# Fitting a minibinder to a bacterial cyclic nucleotide-binding protein

The starting design is a 65-residue minibinder that lays two helices against a bacterial cyclic nucleotide-binding domain-containing protein.

Target: MRKVLYILGQLDDMDVDWMARHGRRRMVAPGDLLVRQGEPSPHLFIVLDGRMEVTVKGIGAVASLGAGEIIGELSFVDSAPPSASVAAATAGAVLMLEKQLLARELARDTGFAMRFYRAIALFLADRLRSTVRRMGYGEGAALDENEVQGDELDEGLLDTVSLAGDRFDRLLKTLSQAA

Starting design: GKKDDDDDSDDDESMRKLFAFVDKEVKKLLKIVDGNNNSEVIIAIVKVLKKLYHFLLEIIAKMQQ

Both binder helices rest along a target helix that includes Met114, Tyr117, Ala121, Ala125, Leu128 and Arg129. The second also reaches the target's Leu74, Val77, Asp78 and Ile59. Swaps are always in the binder, and the contact partners named for them belong to the target. All structures and binding outcomes here are computational estimates, and none has been measured.

## The first helix and the turn into the second

Phe19 lies against the target's Val132 and Arg133, Lys27 sits near the like-charged Arg129, and Asp34 grazes Arg118. What follows from F19Y, K27L and D34Y?

Prediction: The swaps are tolerated, and the starting design stays. Tyr19 meets Val132, Met135 and Tyr137, Leu27 rests on Arg129, and Tyr34 reaches Arg118 and Leu153. Contacts lost at the target's Val77 and Val56 may offset these additions.

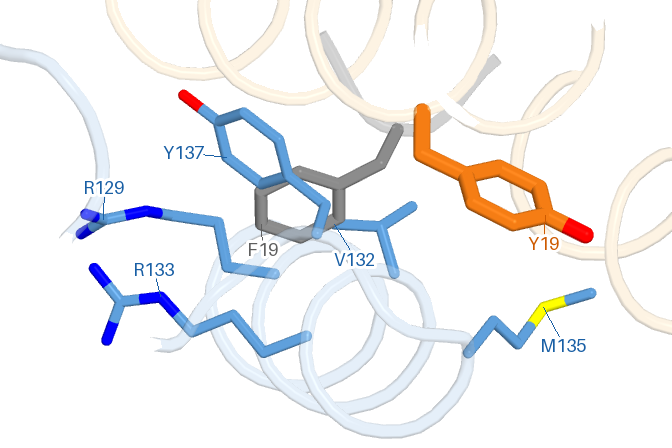
F19Y near the target's Val132, Arg133, Met135 and Tyr137, with the old side chain gray, the new one orange and target residues blue. Here and below, any dashes link polar atoms that lie close in one sampled model; some don't hold up in repeat predictions, and the text doesn't count them.

Asp23 forms a salt bridge with the target's Arg129, Lys27 lies nearby, and Ile42 covers Met114, Tyr117 and Arg118. How does a design with D23H, K27I and I42P fare?

Prediction: It comes out far behind, with no reliable placement on the target. Losing the acid could matter, as could proline, which lacks the backbone hydrogen needed within a helix.

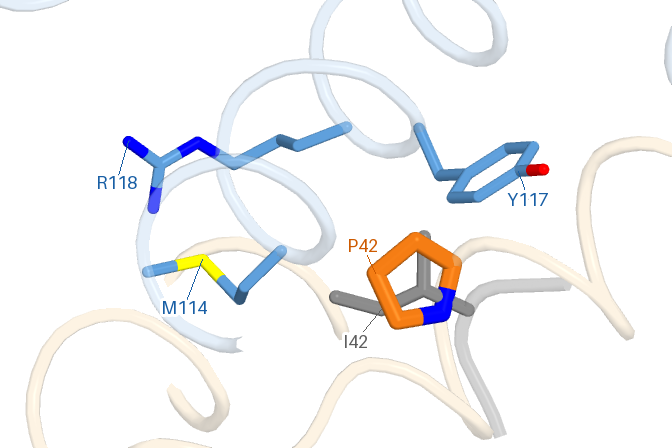
I42P beside the target's Met114, Tyr117 and Arg118.

Ser39, early in the second helix, only brushes the target's Met114. What does S39L do?

Prediction: The modelled interaction gets stronger, making this the best design so far. Leu39 settles against Ala113 and Met114, probably covering nonpolar surface that serine is too small and polar to bury. Some contacts shift elsewhere too.

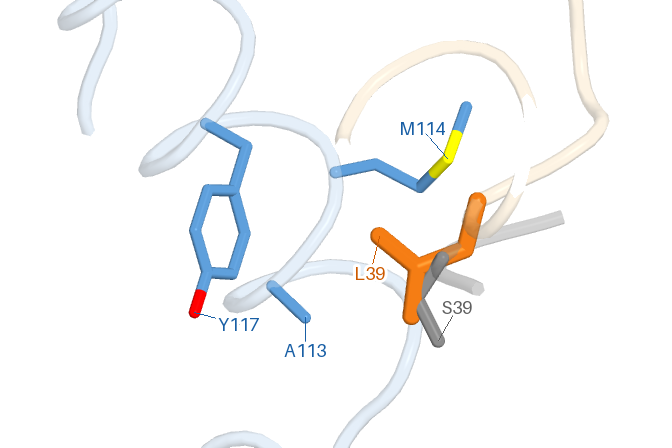
S39L beside the target's Ala113, Met114 and Tyr117.

Loop residue Asn38 grazes the target's Met114, while Ile42 covers Met114, Tyr117 and Arg118. What happens with N38V and I42P?

Prediction: The pair is strongly disfavored by the calculation. Val38 remains peripheral, and Pro42 keeps Met114 and Tyr117 but loses Arg118. Both designs containing Pro42 fall far behind, which suggests a disturbed helix, although proline is never tested alone.

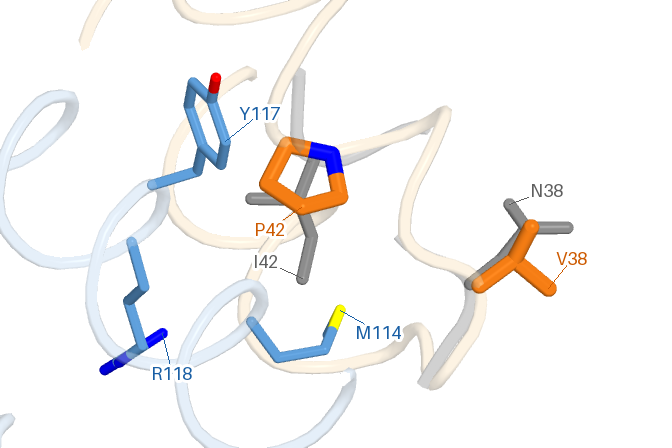
I42P and N38V near the target's Met114, Tyr117 and Arg118.

## Along the target's long helix

Tyr53 spreads over the target's Leu124, Arg127 and Leu128. What is the effect of Y53S?

Prediction: The modelled interaction hardly changes, and Tyr53 stays. Ser53 retains only Leu128, so the ring seems less important than its contacts suggest.

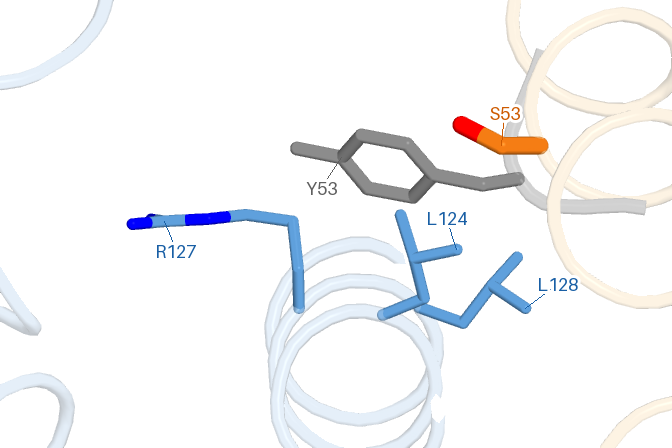
Y53S beside the target's Leu124, Arg127 and Leu128.

Arg16 leans on the target's Tyr137, Lys27 faces Arg129, and Leu30 covers Ala121, Leu122 and Ala125. Where do R16A, K27D and L30F leave the design?

Prediction: Together they are expected to hurt, and are dropped. Asp27 gains a salt bridge to Arg129, but Ala16 makes no lasting contact and Phe30 loses Ala121. Binder Asp12 also leaves Tyr137. The lost packing may outweigh the charge pairing.

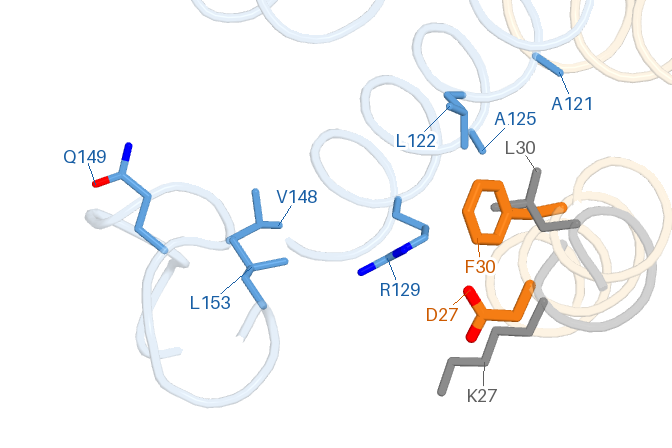
L30F and K27D near the target's Ala121, Leu122, Ala125 and Arg129.

Val26 touches the target's Ala125, Ile42 covers Met114, Tyr117 and Arg118, and Ile43 meets Tyr117. How do V26M, I42T and I43L compare?

Prediction: They come out level with the best design so far and are not kept. Met26 extends to Leu128 and Arg129, and Leu43 holds Tyr117. Thr42 loses Arg118 just as proline does, suggesting that this contact alone does not explain the proline results.

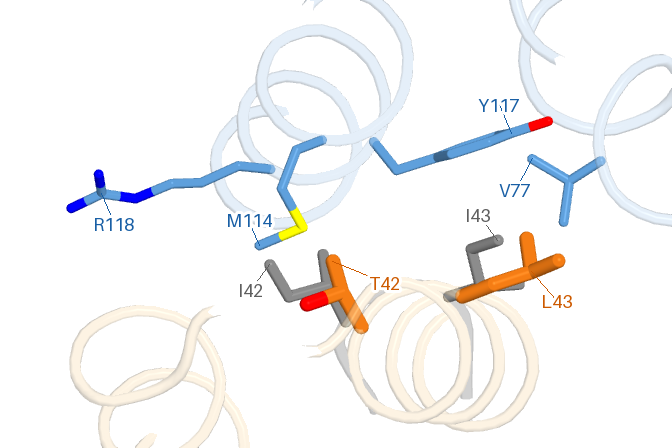
I42T and I43L near the target's Met114, Tyr117 and Arg118.

Asp12 hydrogen-bonds to the target's Tyr137, and Phe19 rests on Val132 and Tyr137. What comes of D12E and F19L?

Prediction: The calculation has no preference, so neither swap is adopted. Glu12 makes no persistent contact, while Leu19 keeps Val132 and trades Tyr137 for Met135. The hydrogen bond appears dispensable.

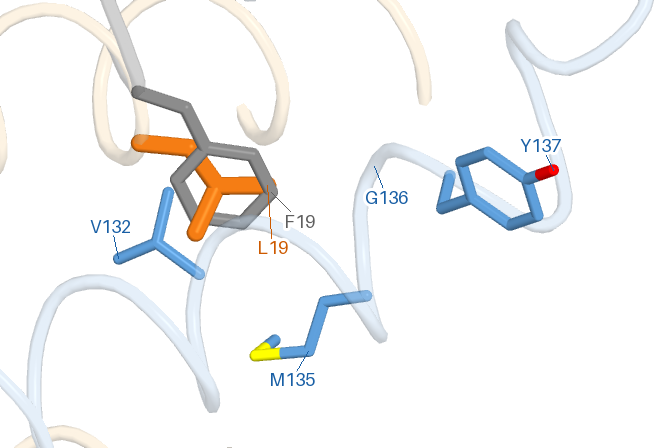
F19L beside the target's Val132, Met135 and Tyr137.

With Phe19 still on the target's Val132 and Tyr137, what does F19W change?

Prediction: The larger ring is tolerated without benefit, and Phe19 remains. Trp19 has the same partners, while binder Asp12 and Met15 lose Tyr137. This site seems to accept various bulky side chains, all of which reach Val132.

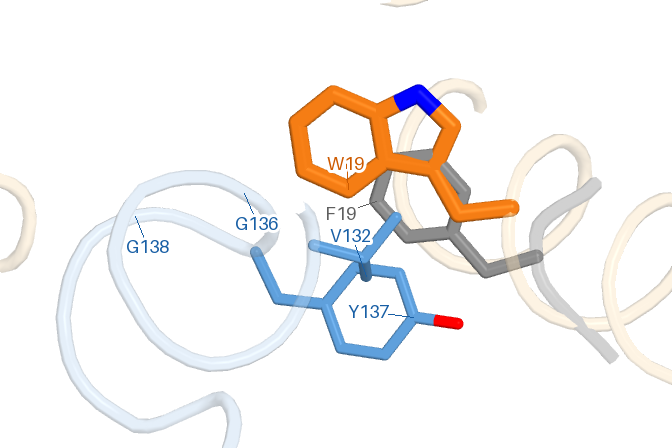
F19W beside the target's Val132 and Tyr137.

Lys27 holds its positive charge near the target's Arg129, and Leu52 touches Leu128. How does the design respond to K27E and L52I?

Prediction: The pair is predicted to be advantageous and joins Leu39 in the best design so far. Glu27 forms a salt bridge with Arg129, and Ile52 keeps Leu128. Turning repulsion into attraction is a plausible reason, but it is not isolated. Asp27 makes the same bridge in a design that falls behind, so the bridge guarantees nothing.

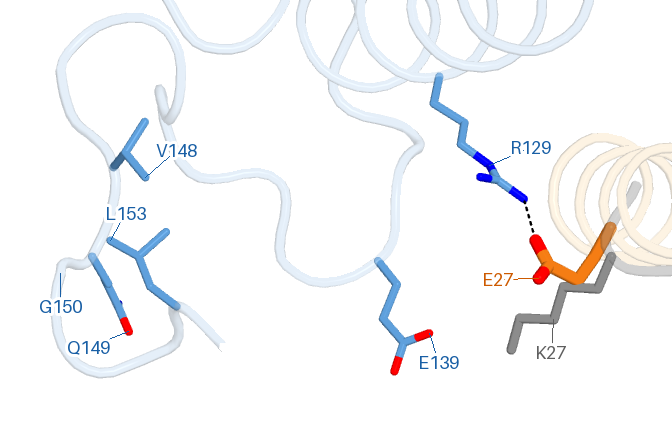
K27E beside the target's Arg129.

## The second helix and the Leu74–Asp78 patch

Lys47 skims the target's Val77, Tyr53 contacts Leu74, Arg127 and Leu128, and Leu56 meets Leu128. What results from K47H, Y53F and L56Q?

Prediction: The modelled interaction is about the same, and the swaps are set aside. His47 rests on Val77 and Asp78, while Phe53 and Gln56 keep their predecessors' partners. As with Ser53, the tyrosine hydroxyl appears unnecessary.

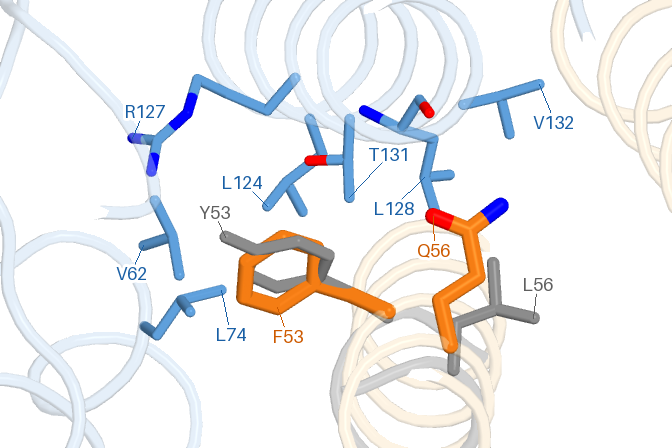
Y53F and L56Q near the target's Leu74, Arg127 and Leu128.

Asn37 touches the target's Met114 and hydrogen-bonds to Arg118, and Lys47 skims Val77. Lys50 lies against Leu74 and Asp78, hydrogen-bonding to the former's backbone and forming a salt bridge with the latter. What about N37I, K47F and K50T?

Prediction: The set is tolerated but not carried forward. Ile37 makes only glancing contact, Phe47 meets Asp78, and Thr50 touches Leu74 and Asp78 without lysine's polar bonds. A new hydrogen bond from binder His54 to Asp78 may compensate.

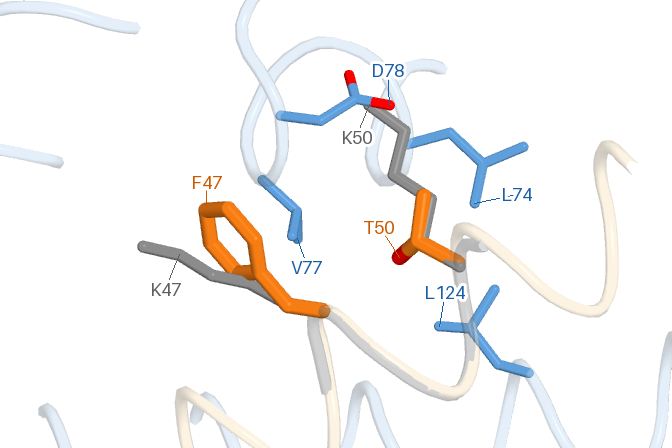
K50T and K47F near the target's Leu74, Val77 and Asp78, with the old binder overlaid on the new pose.

Val46 nestles among the target's Val77, Tyr117, Ile120 and Ala121. What does V46E do?

Prediction: This single swap is predicted to be severely damaging, and no dependable pose emerges. Glutamate probably forces a longer, charged side chain into a nonpolar hollow, where it would shed water without finding a countercharge. Val46 stays.

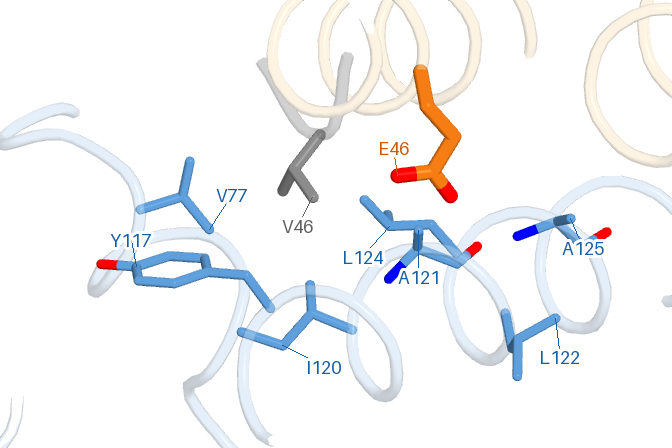
V46E among the target's Val77, Tyr117, Ile120 and Ala121, overlaid on the earlier design's pose.

Asp10 and Phe21 have no stable target partners, while Lys50 bonds to the target's Leu74 backbone and Asp78. How do D10E, F21Y and K50A fare?

Prediction: They come out ahead, giving a new best design so far. Glu10 and Tyr21 stay off the interface, Ala50 only grazes its surroundings, and binder His54 hydrogen-bonds to Asp78. That bond also appears with Thr50 without a gain, so the contacts do not explain the improvement, and no single swap can be credited.

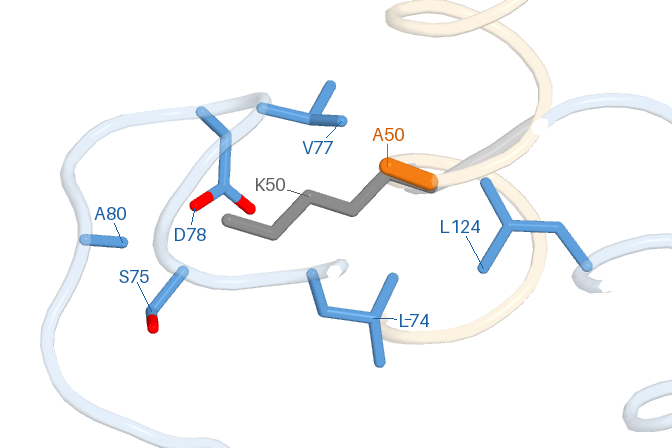
K50A near the target's Leu74, Val77, Asp78 and Leu124.

## The amino terminus

Gly1 makes no sustained contact with the target. What is the effect of G1H?

Prediction: The calculation is indifferent, and Gly1 stays. His1 finds no regular partner either, which likely accounts for the result.

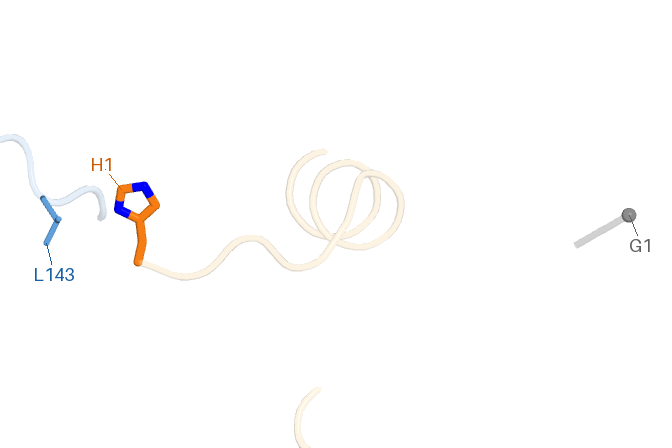
G1H with the target's Leu143, the old binder overlaid on the new pose.

## What this target wants

The best design overall carries D10E, F21Y, K27E, S39L, K50A and L52I. It comes out far ahead of the start in the prediction, with a confidently modelled interface.

Final design: GKKDDDDDSEDDESMRKLFAYVDKEVEKLLKIVDGNNNLEVIIAIVKVLAKIYHFLLEIIAKMQQ

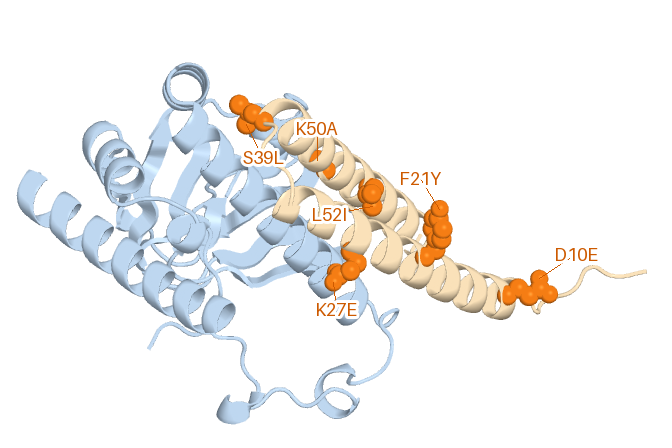
The final complex, with the target pale blue, the binder pale orange and side chains that differ from the start as orange spheres.

The predictions favor a nonpolar core on the target's long helix. Binder Val46 fills the hollow beside Tyr117 and Ile120, supported by Ile42, Ile43, Leu30 and Leu49. Leucine at binder position 39, covering the target's Ala113 and Met114, is the only gain traced to a single swap.

Around this core, the favored design offers Asp23 and Glu27 to the target's Arg129, and hydrogen bonds from Val33, Asn36 and Asn37 to its Arg118. Binder Ala50 and His54 lie by the target's Asp78, where a lysine salt bridge appears unnecessary. Binder position 19 accepts several bulky side chains, and position 53 tolerates even serine.

The calculation argues most clearly against glutamate at binder position 46 and, by inference, proline at 42. Added contacts alone do not reliably strengthen the modelled interaction.